# Nanobody substitutions at a helical site on adenylosuccinate lyase

The target was adenylosuccinate lyase from Rhodobacterales, represented by a sequence that may be a single domain of the protein. The site was a helical surface with both nonpolar and polar side chains.

Target sequence: MFMRKMAQSTELTHGMAQRLGYDLAEATQRNPEGQAIAFRAAVMRCTQCRQQEDCKQLQACNDRLDQAPDYCRNTWL

Starting nanobody: QVQLQESGGGLVQAGGSLRLSCTTSGFTFSIDIISWFRQAPGEEREFVGAILLLINYTDYADSVKGRFTISRDNAKNTFYLQMNSLKTEDTAVYYCAAFSVTITLSGTPILDSYWGQGTQVTVSS

A model of the two together, with the target as the first chain:
């Protein structure tokens, strides 16, 4: 249960960054330590989200998004 | 080499208290989560609680909430599980685990886990 929550939070954080058009590879290459800290924080905030299933469905239905949903605890990079 | 070492297990009577310790060593990167799990004979490993270190947030399984407390000794890289009001159903091998989330230079996320060997807690009636 807890491990599934961590795995899903990591996937949703990564998937939302991609859909918002954030280039994680470029950001990480520019500032590896800073981006690792930012990504960890984003994943931890995502674990506190009470609407992860809605987020999962939103991502499944959309390859690109202009903005994160209102319930997202992240302020996107 | 990354290692987690549990200690403090033993035999205790119902209603008693016990404090488990988890000492971490060999980590060259930040640990994001320290968690406690337990496994009774013939059962699956069960989540007990976790501390999310970056945001200093603790979470517990409903079965232990209000009785168990996770804490940290900043000076020793040591984490504790304080177990109060123990019940016979708390009998299990207790494991500490460390989890790290990172992102590679290619932009790929990685979730790593590290586990201790476990310490036995036996609660007698």

All structures and outcomes here were computed, and no affinity was measured. Residues are numbered sequentially along each chain, without an antibody numbering scheme.

In the starting model, binder Asp32 in CDR1 formed a salt bridge with target Arg40, CDR2 lay near target Met44, and CDR3 reached across target Phe39 toward His14 and Gln29. Each step was compared with the reference, the best design up to that point.

## 1. P109A

P109A in CDR3 was predicted to be tolerated, and the reference stayed unchanged. Binder Pro109 had rested against target Thr10, His14 and Phe39. The smaller alanine lost Thr10 but kept the other two, while binder Asp32 gained contact with target Met44.

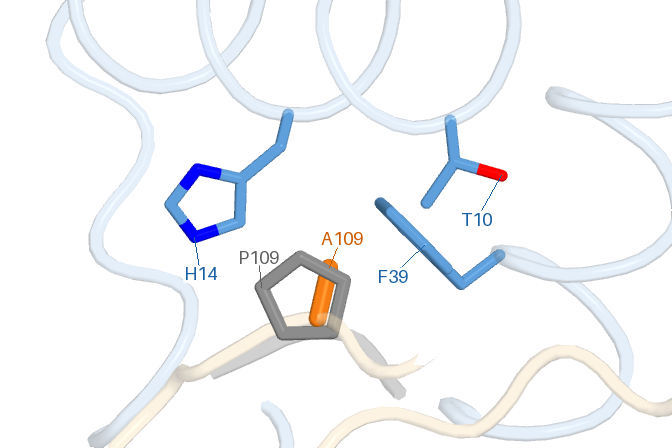
P109A beside target Thr10, His14 and Phe39, with the old side chain gray, the new one orange and target residues blue. Each close-up shows one of several predicted models, with close polar atoms joined by dashes; the text follows the consensus of the predictions, so the two can differ.

## 2. A50V, F99L and P109Q

Together, A50V, F99L and P109Q were predicted to impair binding and were discarded. In the reference, binder Ala50 and Phe99 both touched target Phe2, and binder Pro109 met target Phe39. The variant could not be placed reliably. Reshaping these largely nonpolar contacts may have spoiled the fit, but no single cause was isolated.

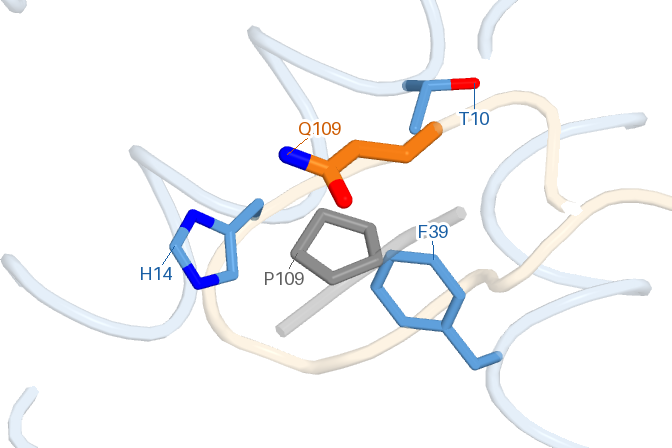
P109Q laid onto the earlier pose, with target Thr10, His14 and Phe39.

## 3. D32W

The CDR1 substitution D32W was predicted to be damaging, so aspartate was retained. No dependable pose emerged. Bulky, neutral tryptophan cannot reproduce the salt bridge to target Arg40, suggesting that lost charge pairing, crowding or both were responsible.

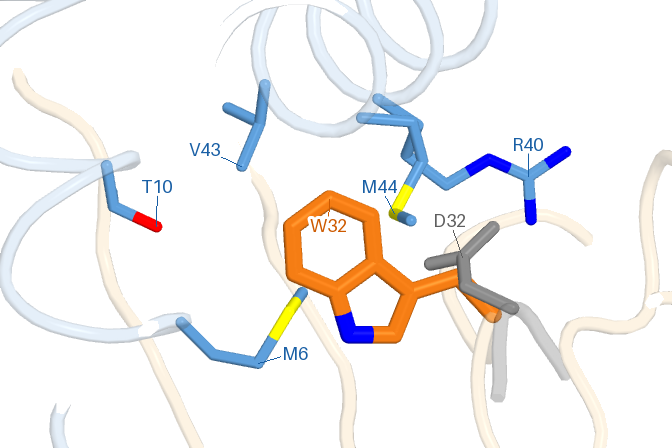
D32W with target Arg40, Val43 and Met44 among its surroundings.

## 4. L52N, I103L and P109A

Combining L52N, I103L and P109A left predicted binding about the same, and the reference stood. Binder Asn52 still reached target Met44. Binder Leu103 and Ala109 lost target Leu24 and Thr10, respectively, and binder Leu54 lost target Ala41. Both CDR3 positions kept target Phe39, which may have cushioned these losses.

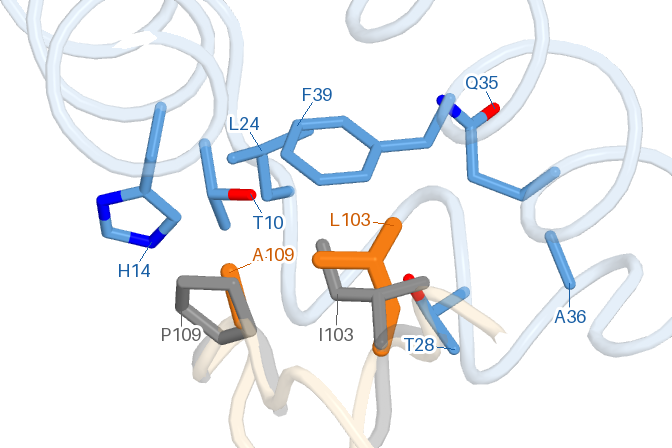
I103L and P109A near target Thr10, His14, Leu24 and Phe39.

## 5. L54I and T102S

L54I with T102S was predicted to be tolerated but was not adopted. Binder residue 54, in CDR2, exchanged target Ala41 for Ile37 and Arg40, while binder residue 102 only grazed the target in either form. Both substitutions preserved side-chain character, consistent with an even trade.

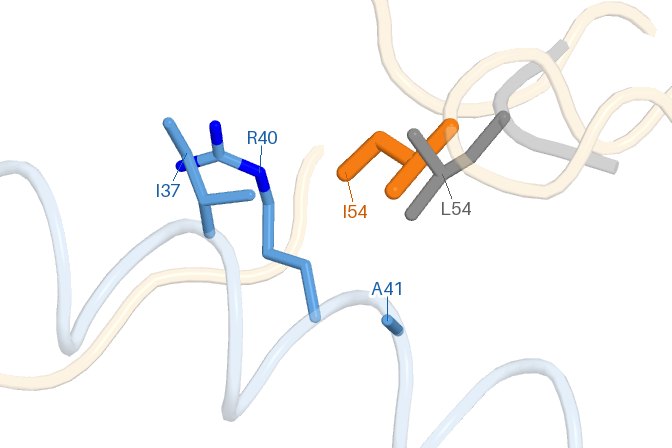
L54I with target Ile37, Arg40 and Ala41.

## 6. S30T

S30T in CDR1 had no appreciable predicted effect and was set aside. Serine and threonine each merely brushed target Arg40, so the added methyl group apparently found little to engage.

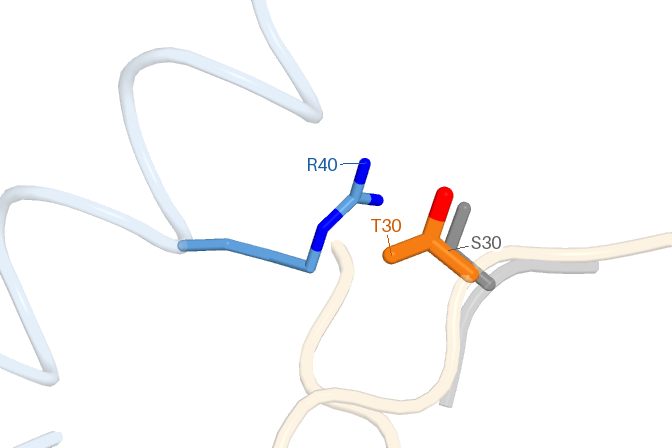
S30T beside target Arg40.

## 7. T104S and G107H

T104S and G107H were predicted to destabilize the complex severely and were rejected. Binder Gly107 had made a backbone hydrogen bond to target His14, whereas binder Thr104 only skimmed target Thr28. Glycine permits turns that other residues disfavor, so its loss may have distorted CDR3, although the pair yielded no trustworthy pose to confirm this.

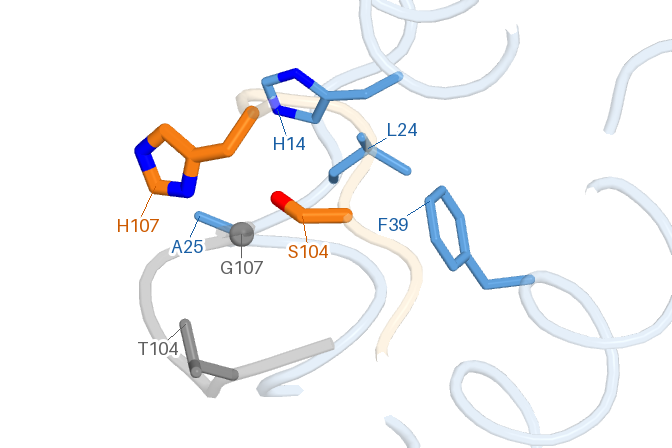
G107H and T104S laid onto the earlier pose, with target His14, Leu24, Ala25 and Phe39.

## 8. F29S

F29S was predicted to be tolerated, without displacing the reference. Neither side chain at this CDR1 position made persistent target contact, which probably explained why removing an aromatic ring mattered so little.

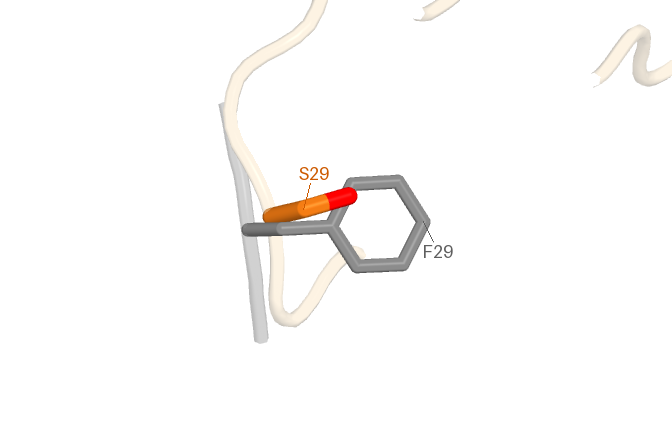
F29S, with no target residue close enough to draw.

## 9. L105Y and P109Y

The pair L105Y and P109Y was predicted to be neutral and was not carried forward. The pose shifted: binder Tyr105 left target Thr28, Gln29 and Pro32 for Ala25 and a backbone hydrogen bond to His14, while binder Tyr109 moved to target Met6 and Ala7. Added contacts with target Arg40 and Met44 may have offset binder Val101 losing target Phe39 and Val43.

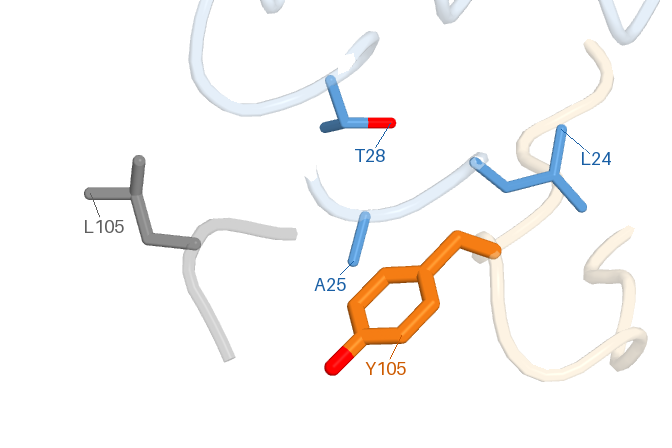
L105Y near target Leu24, Ala25 and Thr28, with the old binder laid onto the new pose.

## 10. L54I and F99W

L54I with F99W was predicted to improve binding, and this variant became the reference. Binder Ile54 moved from target Ala41 to Met44, a suitably nonpolar partner. Binder Trp99 kept target Phe2 but lost Met3, which binder Ile33 and Ala50 picked up. The larger ring may have encouraged this repacking, but F99W was not tested alone.

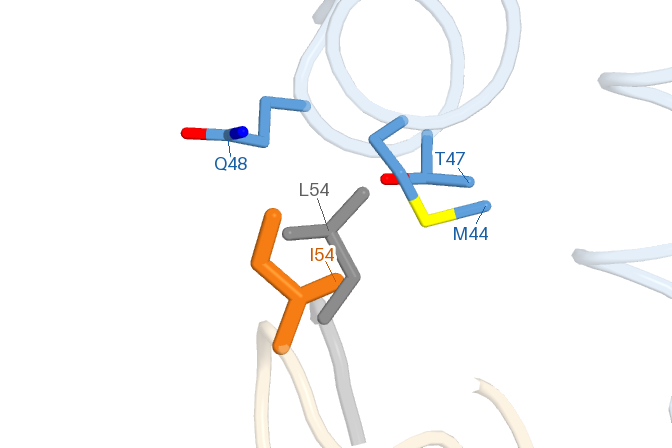
L54I near target Met44, Thr47 and Gln48, with the old binder laid onto the new pose.

## 11. P109A

On the new reference, P109A was predicted to impair binding, and proline stayed. Alanine again lost target Thr10, but this time target Met3 also switched from binder residues 33, 50 and 52 to binder Phe37 and Trp99. The contrast with step 1 suggested that the value of proline's packing or rigidity depended on the surrounding interface.

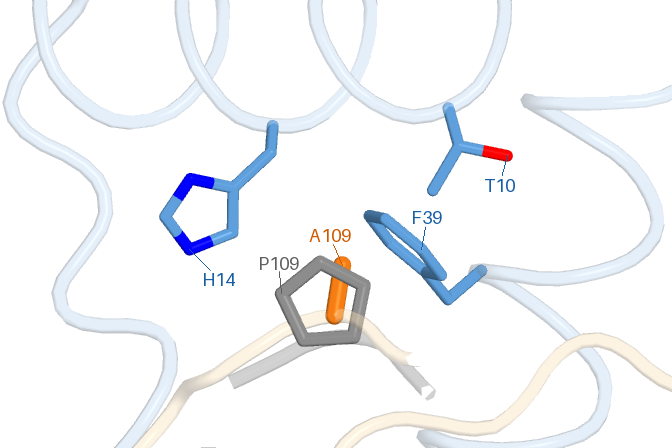
P109A with target Thr10, His14 and Phe39.

## 12. I103T and L105Y

I103T plus L105Y was predicted to be highly damaging and was dropped. Binder Ile103 had nestled among target Leu24, Gln35, Ala36 and Phe39, with binder Leu105 against target Thr28, Gln29 and Pro32. The variant's placement was uncertain. Polar threonine plausibly suited the first, mostly nonpolar patch poorly, although the tolerance of L105Y in step 9 came in a different background.

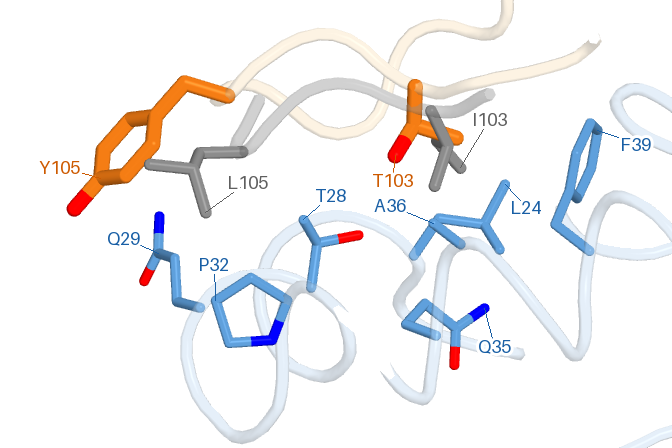
I103T and L105Y with target Leu24, Thr28, Gln29, Pro32 and Phe39.

## 13. L52Y

L52Y in CDR2 was predicted to stabilize the complex and entered the reference. Leucine had touched target Met3 and Thr47, whereas tyrosine kept only Thr47. The benefit may have been indirect, as binder Ile33, Phe37 and Ile54 gained contacts with target Met44, Met3 and Arg40, respectively.

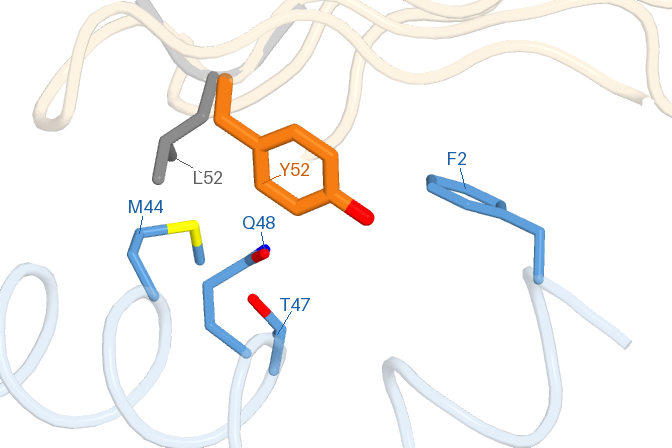
L52Y near target Phe2, Met44, Thr47 and Gln48, with the old binder laid onto the new pose.

## 14. I33V, I55L and D112A

I33V, I55L and D112A were jointly predicted to be advantageous, and all were carried forward. Binder Val33 retained target Phe2, Met6 and Met44, and binder Leu55 retained target Met44 and Gln48. Binder residue 112 had no lasting contact before or after. A new hydrogen bond from binder Ser30 to target Arg40 may have helped, but the contacts did not identify the responsible substitution.

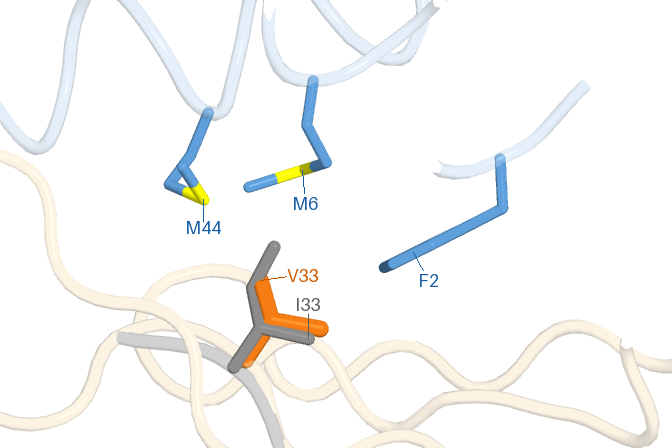
I33V with target Phe2, Met6 and Met44.

## 15. V101P, T104S and G107Y

V101P, T104S and G107Y were predicted to impair binding greatly, leaving the reference in place. Binder Pro101 added target Arg40 and Met44, and binder Tyr107 kept the backbone bond to target His14 while reaching Ala25, Thr28 and Gln29. However, binder Ser30 lost its hydrogen bond, and binder Ile103 lost target Leu24 and Gln35. Loop strain from adding proline or removing glycine may have outweighed the new contacts.

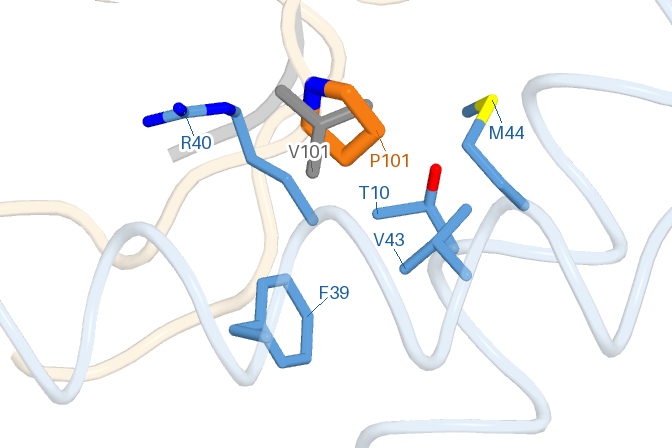
V101P with target Thr10, Phe39, Arg40, Val43 and Met44.

## 16. V33S, I54L and W99F

The combination of V33S, I54L and W99F was predicted to destabilize the complex and was not kept. Small, polar Ser33 of the binder lost target Met44 and scarcely reached Phe2 and Met6. Binder Leu54 and Phe99 kept their positions' partners, but the hydrogen bond from binder Ser30 disappeared. Weaker nonpolar packing was a plausible cause, though inseparable from the reversal of step 10.

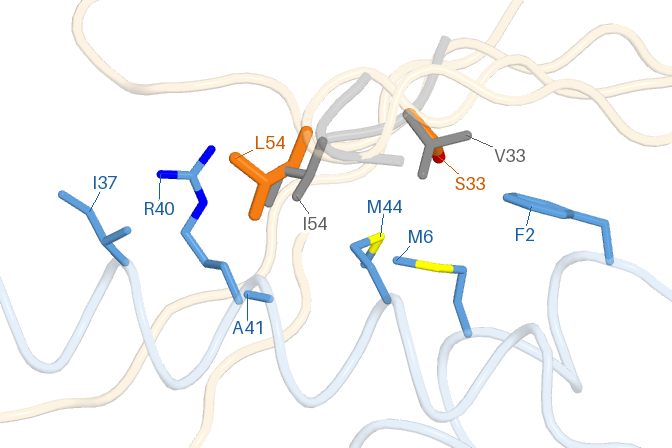
I54L and V33S with target Phe2, Met6, Arg40, Ala41 and Met44.

## 17. D32N, Y52F and G107E

D32N, Y52F and G107E were predicted to be severely damaging and were rejected. No reliable pose was obtained. The binder lost the charge that paired with target Arg40, the hydroxyl of the ring beside target Thr47, and the flexible glycine at target His14. Any of these could have contributed.

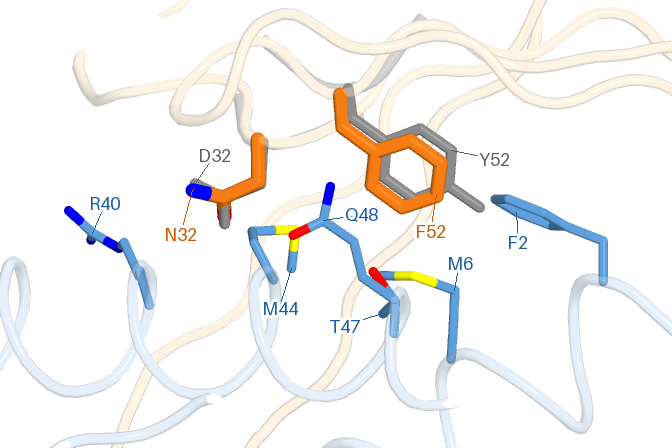
Y52F and D32N with target Phe2, Arg40, Met44 and Thr47.

## Final design and interface preferences

The best design was that of step 14, carrying I33V, L52Y, L54I, I55L, F99W and D112A. It was predicted to bind far better than the starting nanobody, with a confidently modelled interface.

Final sequence: QVQLQESGGGLVQAGGSLRLSCTTSGFTFSIDVISWFRQAPGEEREFVGAIYLILNYTDYADSVKGRFTISRDNAKNTFYLQMNSLKTEDTAVYYCAAWSVTITLSGTPILASYWGQGTQVTVSS

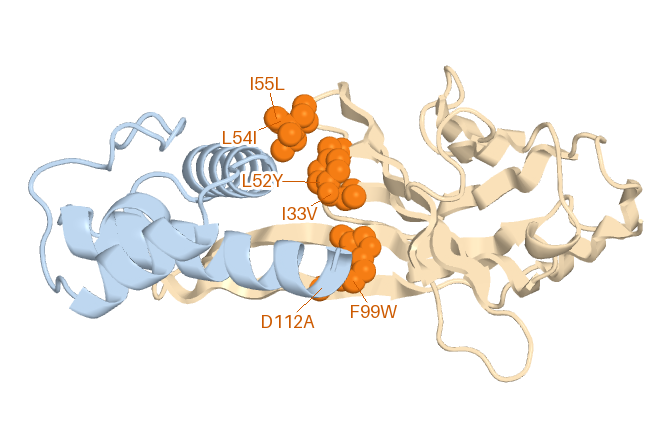
The final complex, with the target pale blue, the binder pale orange and side chains that differ from the start as orange spheres.

The predictions favored nonpolar coverage of target Phe2, Met3, Met6 and Met44. The binder supplied it through aliphatic residues at 33, 54 and 55, tryptophan at 99, and framework Phe37 and Phe47. Tyrosine was preferred to leucine at binder position 52, beside target Thr47. At target Arg40, the favored binder partners were negatively charged Asp32 and hydrogen-bonding Ser30.

In CDR3, the predictions favored nonpolar Val101, Ile103 and Pro109 around target Phe39, with backbone hydrogen bonds from binder Leu105 and Gly107 to target Gln29 and His14. They argued against replacing binder Asp32 or, in the improved background, Pro109. Replacements of binder Gly107, proline at 101 and polar residues at 33 or 103 were also disfavored, although that evidence came only from combined substitutions.